The target is a DUF982 domain-containing protein from Paracoccus litorisediminis, possibly a single domain of it. Its site centres on a basic helix end and the partly hydrophobic loop that follows, flanked by stretches from near both ends of the sequence.

Target sequence: MIEISWGKPLTLVVTESGDTQKISTIEQAKYWLRKRWPVVDDARQRALAAVESAMECMLPVQVARKAFENAAQSAGFRTADLA

Starting antibody Fv: VH: EVQLVESGGGLVKPGGSLKLSCAASGFSVRSYHISWVRQTPEKRLEWVAMISTYLGRTYYPDSVKGRFTISRDNAKNTLYLQMSSLRSEDTAMYYCARVKYLNALAYWGQGTLVTVSS VL: DIQMTQSPASQSASLGESVTITCLASQTIDENLAWYQQKPGKSPQLLIYAADDLDDGVPSRFSGSGSGTKFSFKISSLQAEDFVSYYCQQTRTISTTFGGGTKLEIK

The two are predicted to dock like this:
Amino acid sequence: MIEISWGKPLTLVVTESGDTQKISTIEQAKYWLRKRWPVVDDARQRALAAVESAMECMLPVQVARKAFENAAQSAGFRTADLA
Amino acid sequence: EVQLVESGGGLVKPGGSLKLSCAASGFSVRSYHISWVRQTPEKRLEWVAMISTYLGRTYYPDSVKGRFTISRDNAKNTLYLQMSSLRSEDTAMYYCARVKYLNALAYWGQGTLVTVSS
Amino acid sequence: DIQMTQSPASQSASLGESVTITCLASQTIDENLAWYQQKPGKSPQLLIYAADDLDDGVPSRFSGSGSGTKFSFKISSLQAEDFVSYYCQQTRTISTTFGGGTKLEIK
């Protein structure tokens, strides 16, 4: 299976100790939203819909990336993509 | 080790008030979504409150909205459930529990019993 | 609110057998379902989340399946410690709800 890159990876800080997870592809983003997200809220639902639409080429990848960033903020993740 | 310890339960008359505590260790309460869940004498599990990470948004089902308030004290690493206007149907074992994934609750305390009766 | 109908309410079985417990949601919840075990006198323990993902340390004889409105929980090769109570939980909404529970008894 060939995964769809969305450009520069997004890095999530996933533990209190500062462990990180790089999210480099639409498929990785979908996996995290579906299986490893802390809560199910409106921002998560919008991000999942956007990621699924981008996988079907119905939405630009960067729109899905932005929705994912918003969901990560809403769920309380800190992003460390600059680190 | 992640631990949650509830306290403050007891016998209270209808219309009364009670404040439950949930002391956390092994993690910071500000960093996780944490819920109160009760188990009735009929063994039904009912969610009654959640506080979100960082922003501290609070959520309640209609059955307790306006009567129960969840809060936290980050300095004491403790959550609270303030209960007022208590009714007999509020009689239950009250657990605090930390969300792991997708609203699922992986870390539970041992519970504190609240009995509401005349 | 999304209602969860869990069945059966009680089940008898022998050691080494397999059992299946079912939860029905009143509306689609996609895969957002968790399963819990509760031993007498203890708090619930998470077994499965997202319908089929085992939580850390959970023995592989436990499994979950389903999506939409119908979900199944299976215990293969029942062991003595498995004869306790089980609950499903819809996790699609913050206003989460639990099934009524299933008590598993040794035959």

All structures and effects described here come from computational prediction, and real binding may differ. Binder residues are marked HC (heavy chain) or LC (light chain), and unmarked residues belong to the target. Numbering runs sequentially along each chain. Each trial is compared with the parent, the best design up to that point.

In trial 1, HC Ser28Lys with HC Leu102Glu is likely a major setback. In the parent, HC Ser28 hydrogen-bonds through its backbone to Glu16, and HC Leu102 in CDR-H3 nestles among Arg34, Lys35, Trp37 and Val40. The variant cannot be placed reliably. Burying a carboxylate there may be costly, though either swap could be responsible.

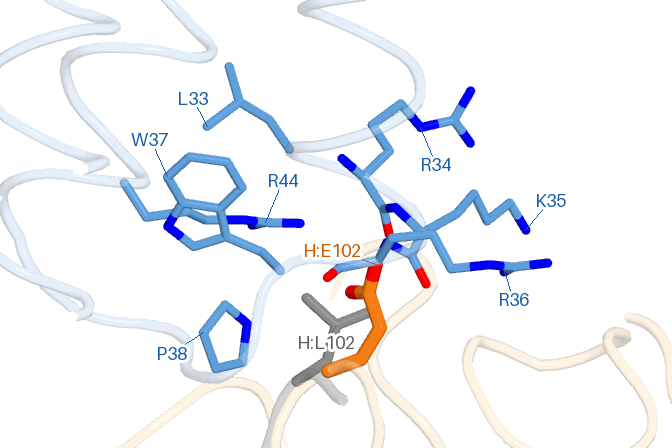
HC Leu102Glu laid onto the parent's pose near Arg34, Lys35 and Trp37, with the old side chain gray, the new one orange and target residues blue. Each close-up shows one of several predicted models, with close polar atoms joined by dashes; only those that persist from model to model count as bonds in the text.

Should LC Asn32Leu be made, as in trial 2, recognition of the target is predicted to improve. This CDR-L1 asparagine only grazes Val40 and Arg44, whereas leucine rests against Val40, probably giving it a better nonpolar partner. The swap is kept.

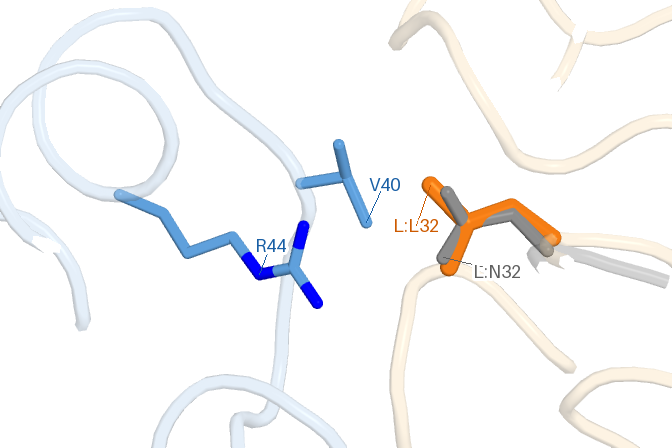
LC Asn32Leu beside Val40 and Arg44.

For the HC Tyr101Phe and HC Leu102Lys variant of trial 3, the predicted strength of binding shrinks sharply. HC Tyr101 normally lies against Arg36, and HC Leu102 against Arg34, Trp37 and Val40. No dependable pose emerges. Lysine seems ill suited to a hydrophobic spot with basic neighbours, but the lost tyrosine hydroxyl may also matter.

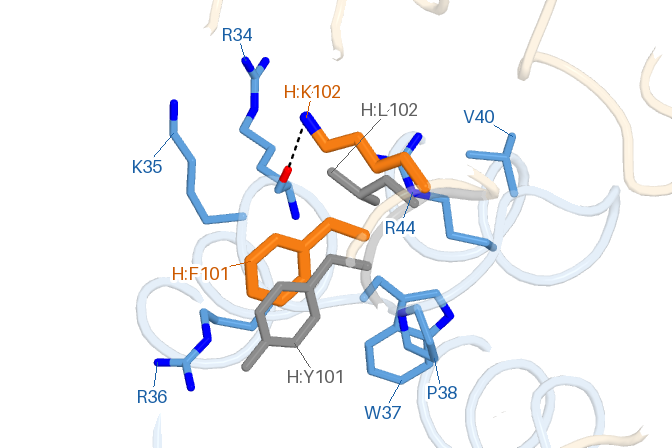
HC Leu102Lys and HC Tyr101Phe with Arg34, Arg36, Trp37 and Val40.

In trial 4, HC Leu102Thr alone is likely a setback. Threonine keeps the backbone hydrogen bonds to Trp37 and Pro38 but loses leucine's packing against Arg34, Trp37 and Val40. This suggests that the longer nonpolar side chain adds something that backbone pairing cannot supply.

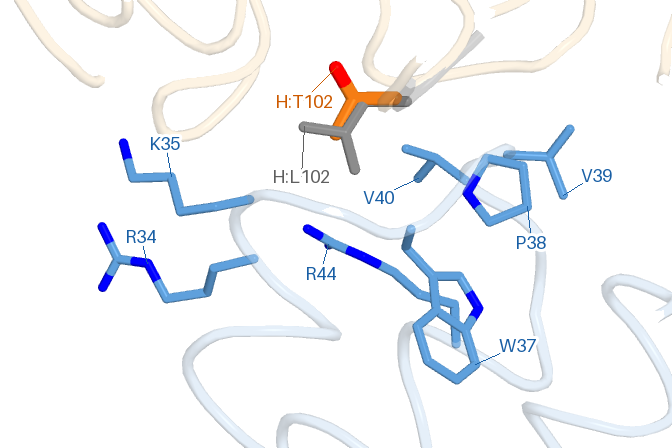
HC Leu102Thr with Arg34, Trp37, Pro38 and Val40.

Should HC Thr53Val and LC Asp53Glu be made, as in trial 5, recognition is expected to improve. In CDR-H2, valine settles against Gly76, which threonine only brushes. In CDR-L2, glutamate preserves the packing and salt bridge with Lys35. HC Ser31 also gains a hydrogen bond to Glu16. The credit cannot be divided, and both swaps carry forward.

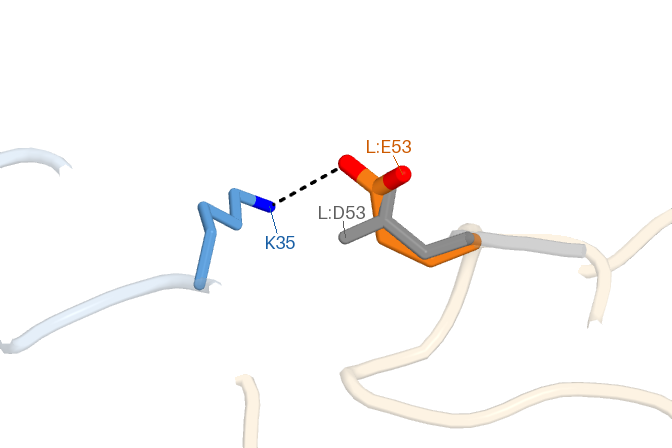
LC Asp53Glu beside Lys35.

For the HC Tyr54Arg and HC Val99Ile variant of trial 6, modelled binding weakens. The CDR-H2 tyrosine leans on Gln73 and Ser74, while arginine merely skims Gly76 and Arg78. HC position 99 stays marginal, near Pro38. Lost aromatic packing, with little in return here, is a plausible cause.

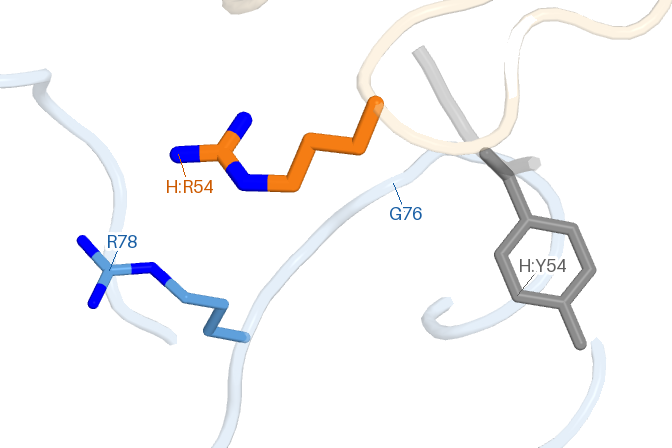
HC Tyr54Arg near Gly76 and Arg78, with the parent laid onto the new pose.

In trial 7, combining HC His33Met, LC Glu31Asp and LC Thr93Tyr is likely a step back. Methionine retains Val39 but gives up histidine's packing and hydrogen bond at Ala75. LC Asp31 still pairs with Arg34, and LC Tyr93 finds no lasting partner. Around Glu16, hydrogen bonds from HC Ser28 and HC Ser31 give way to contacts from HC Phe27 and HC Tyr32. The Ala75 loss may contribute.

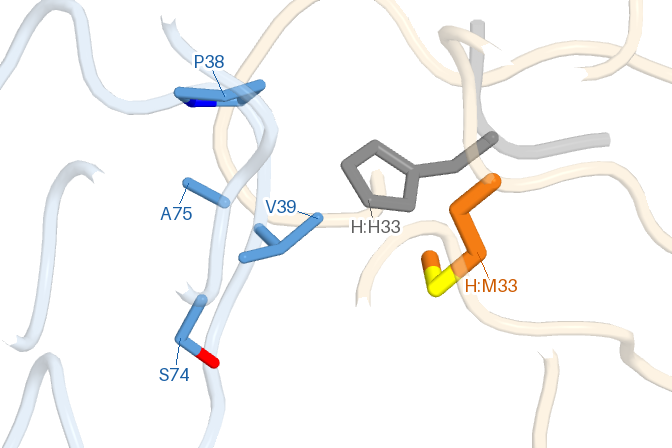
HC His33Met with Val39 and Ala75.

Should HC Tyr54Arg and LC Ser95Pro be made, as in trial 8, recognition is predicted to deteriorate. Arginine trades the packing at Gln73 and Ser74 for a hydrogen bond to the Gly76 backbone, and LC position 95 stays off the target. HC Val53 gains contact with Ala75, but hydrogen bonds from HC His33 to Ala75 and HC Ser28 to Glu16 are lost, perhaps outweighing the gains.

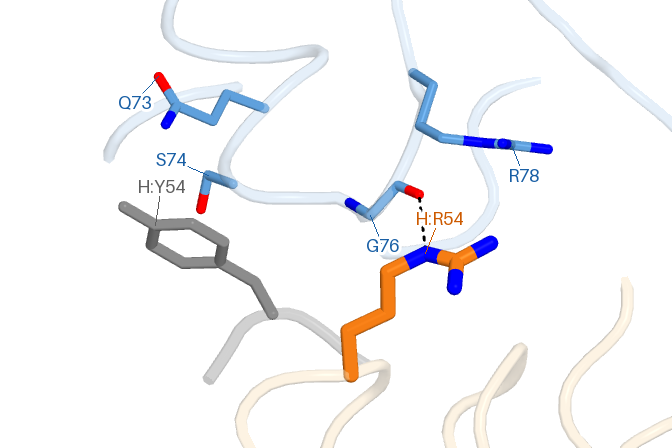
HC Tyr54Arg with Gln73, Ser74, Gly76 and Arg78.

For the HC Ser31Glu, HC His33Trp and HC Tyr54Arg variant of trial 9, the computed strength of binding grows. In CDR-H1, glutamate exchanges serine's hydrogen bond to Glu16 for a salt bridge with Arg78, and tryptophan keeps histidine's contacts with Val39 and Ala75 using a larger ring. HC Arg54 bonds to the Gly76 backbone and lies along Arg78, where the new acid may offset their repulsion. That could explain why arginine fares better in this company. All three swaps enter the parent.

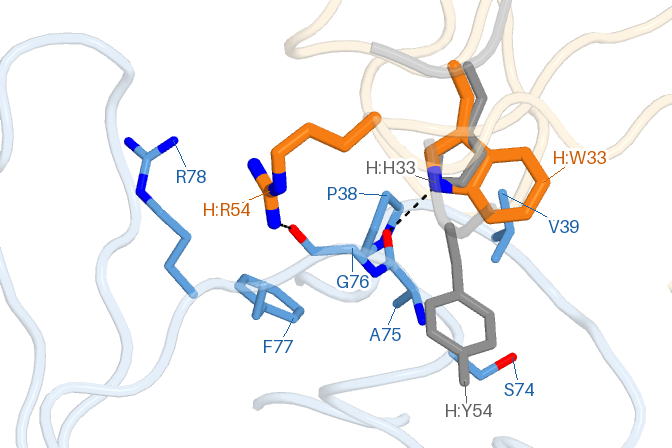
HC His33Trp and HC Tyr54Arg with Val39, Ala75, Gly76 and Arg78.

In trial 10, LC Glu31Asp with LC Leu32Met is likely a large setback. Aspartate keeps the Arg34 salt bridge and also reaches Lys35, but methionine loses leucine's close fit against Val40. Extra charge pairing may not compensate for looser packing, although neither swap is tested alone.

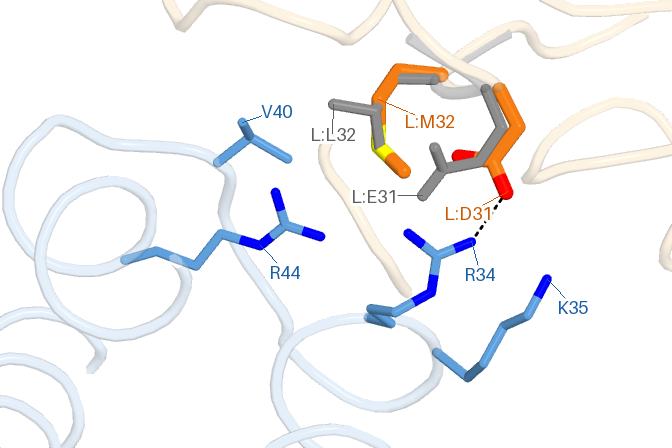
LC Glu31Asp and LC Leu32Met with Arg34, Lys35 and Val40.

Should HC Tyr101Trp, HC Asn103Val and LC Glu31Asp be made, as in trial 11, recognition is expected to deteriorate badly. In the parent, HC Asn103 follows the loop from Pro38 to Val40, hydrogen-bonding to its backbone, while the other two residues engage Arg36 and Arg34. Valine lacks asparagine's polar amide, but the variant's placement is too uncertain to identify a cause.

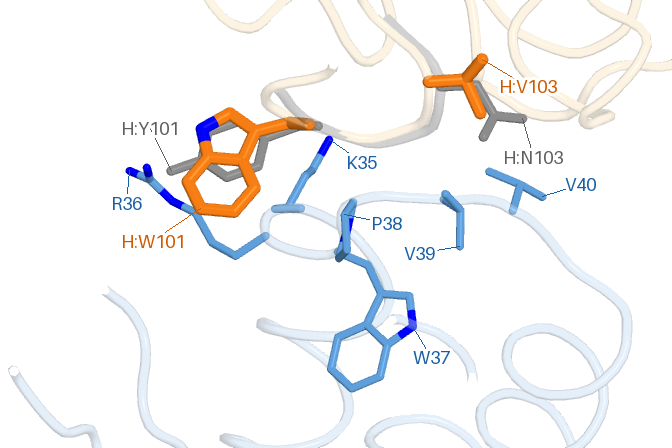
HC Asn103Val and HC Tyr101Trp with Arg36, Pro38, Val39 and Val40.

For the HC Arg54Lys and HC Leu102Asn variant of trial 12, predicted binding falls steeply. Lysine keeps the charge but loses the Gly76 hydrogen bond and Arg78 packing, hinting that the flat guanidinium group matters. Asparagine retains the backbone pairing and Val40 contact and bonds to the Arg34 backbone, yet no longer fits snugly against Arg34, Lys35 or Trp37. Contacts with Glu16 also fall away.

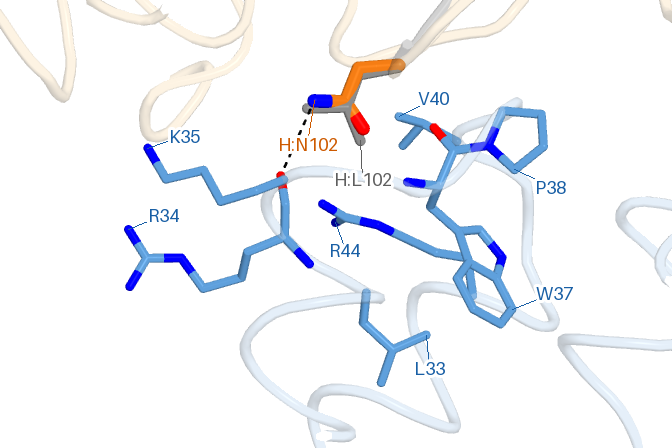
HC Leu102Asn with Arg34, Trp37, Pro38 and Val40.

In trial 13, the set of HC Trp33Tyr, HC Arg54Asn and LC Arg92Met is likely a severe setback. Tyrosine still covers Val39 and Ala75, but its hydrogen bond moves from the backbone of Ala75 to that of Ser74. Asparagine gives up arginine's hold on Gly76 and Arg78, and methionine in CDR-L3 loosens the contact with Gln45. These losses may add up.

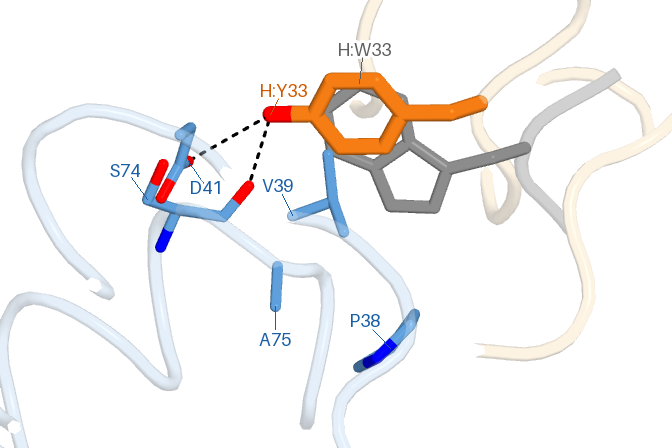
HC Trp33Tyr with Val39, Ser74 and Ala75.

Should HC Phe27Tyr, HC Glu31Asn and LC Thr91Tyr be made, as in trial 14, recognition is predicted to deteriorate greatly. Asparagine cannot form glutamate's salt bridge with Arg78, and the tyrosines add bulk where the parent lightly meets Glu16 and Val40. Without a trustworthy pose, both lost charge and crowding remain guesses.

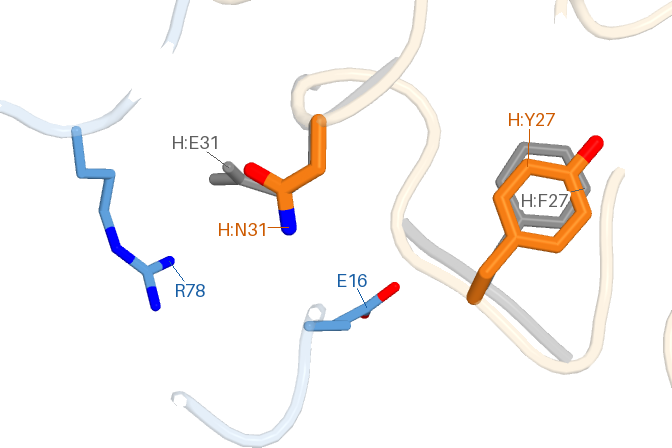
HC Glu31Asn and HC Phe27Tyr with Glu16 and Arg78.

For the HC Leu55Gly and LC Ser95Pro variant of trial 15, the expected strength of binding grows. Neither position consistently touches the target before or after, but HC Arg57 gains a hydrogen bond to Ser74. The effect is presumably indirect: glycine may let CDR-H2 adjust, or proline may stiffen CDR-L3, although it also appears in the weaker trial 8 variant. Both swaps are kept.

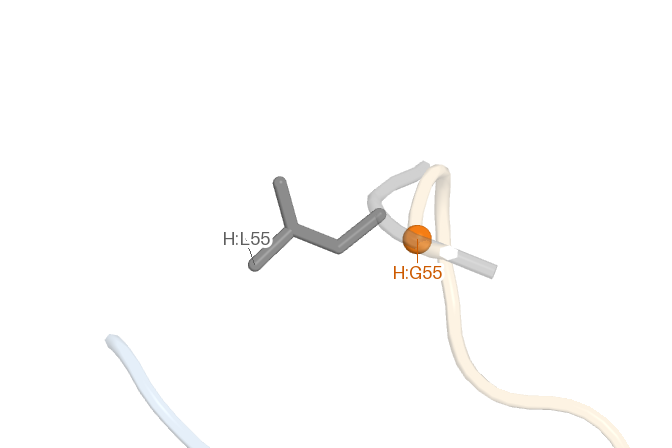
HC Leu55Gly, with no target residue near enough to draw.

In trial 16, HC Arg54Gln with HC Arg57His is likely a setback. The parent's arginines reach Gly76, Arg78 and Ser74, whereas neither shorter replacement holds a contact, suggesting that this edge requires reach. HC Tyr32 also loses its hydrogen bond to Glu16, and HC Glu31 comes close to that like-charged residue.

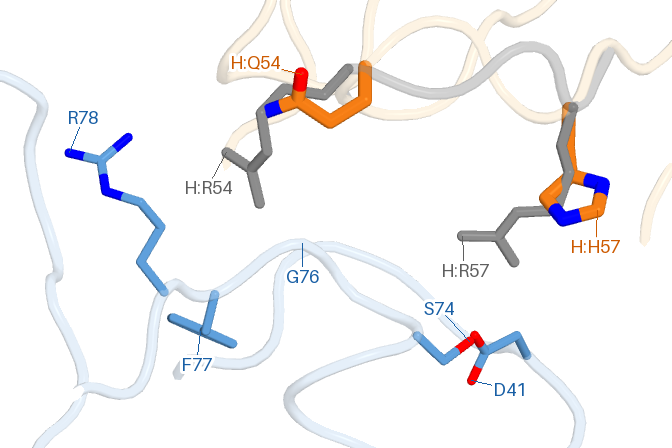
HC Arg54Gln and HC Arg57His with Ser74, Gly76 and Arg78.

Should HC Arg57Leu and LC Arg92Phe be made, as in trial 17, recognition is expected to worsen. Leucine cannot reproduce arginine's hydrogen bonds to Ser74, and phenylalanine only glances off Val40 and Gln45, where arginine lies against Gln45. Hydrophobic replacements seem a poor match for these polar partners.

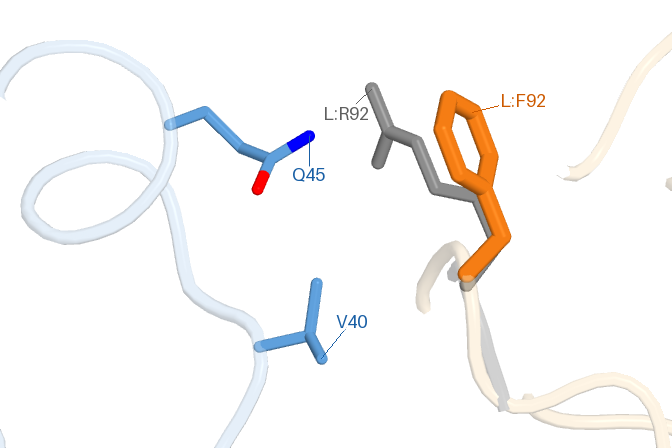
LC Arg92Phe beside Val40 and Gln45.

For the HC Leu102Trp and LC Glu31Trp variant of trial 18, the modelled strength of binding shrinks drastically. Both parent residues meet Arg34, one through packing and the other through a salt bridge. Two indoles may overcrowd that corner while removing its acid, but no reliable pose is available to confirm it.

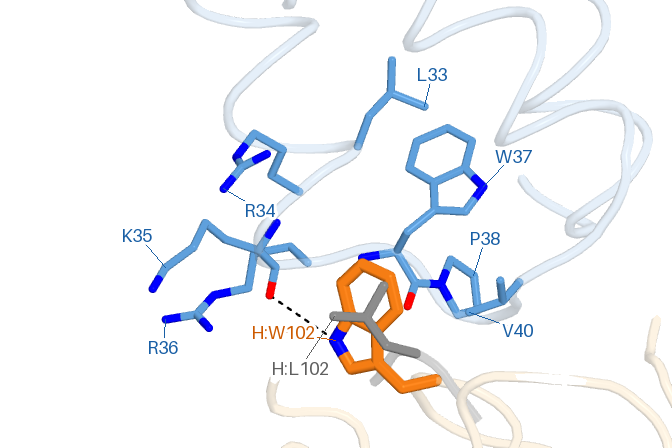
HC Leu102Trp with Arg34, Trp37 and Val40.

The best design overall is the trial 15 variant, predicted to be far better than the start. It carries HC Ser31Glu, HC His33Trp, HC Thr53Val, HC Tyr54Arg, HC Leu55Gly, LC Asn32Leu, LC Asp53Glu and LC Ser95Pro.

Final sequence: VH: EVQLVESGGGLVKPGGSLKLSCAASGFSVREYWISWVRQTPEKRLEWVAMISVRGGRTYYPDSVKGRFTISRDNAKNTLYLQMSSLRSEDTAMYYCARVKYLNALAYWGQGTLVTVSS VL: DIQMTQSPASQSASLGESVTITCLASQTIDELLAWYQQKPGKSPQLLIYAADELDDGVPSRFSGSGSGTKFSFKISSLQAEDFVSYYCQQTRTIPTTFGGGTKLEIK

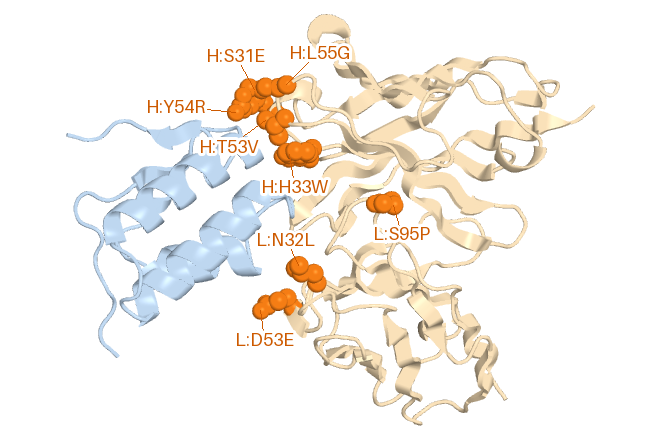
The final complex, with the target pale blue, the binder pale orange and side chains that differ from the start as orange spheres.

The predictions favor a closely fitted nonpolar centre. HC Leu102 sits against Arg34, Trp37 and Val40 and, with HC Asn103, pairs with the target loop's backbone, while HC Tyr101 lies against Arg36. LC Leu32 covers Val40, and HC Trp33 spans Pro38, Val39 and Ala75 while hydrogen-bonding to the Ala75 backbone.

Around that centre they favor acids facing the target's bases: LC Glu31 for Arg34, LC Asp52 and LC Glu53 for Lys35, and HC Glu31 for Arg78. HC Ser28 and HC Tyr32 supply hydrogen bonds to Glu16. CDR-H2 does best with HC Val53 against Gly76, a flexible HC Gly55, and long hydrogen-bond donors in HC Arg54 and HC Arg57, though HC Arg54 is favored only alongside HC Glu31 and HC Trp33.

The predictions argue against polar, charged or much bulkier residues at HC position 102, against shortening LC Glu31, and against replacing the arginines at HC 54, HC 57 and LC 92. Most of these preferences rest on combined swaps, and only the leucines at LC 32 and HC 102 are supported by a swap made alone.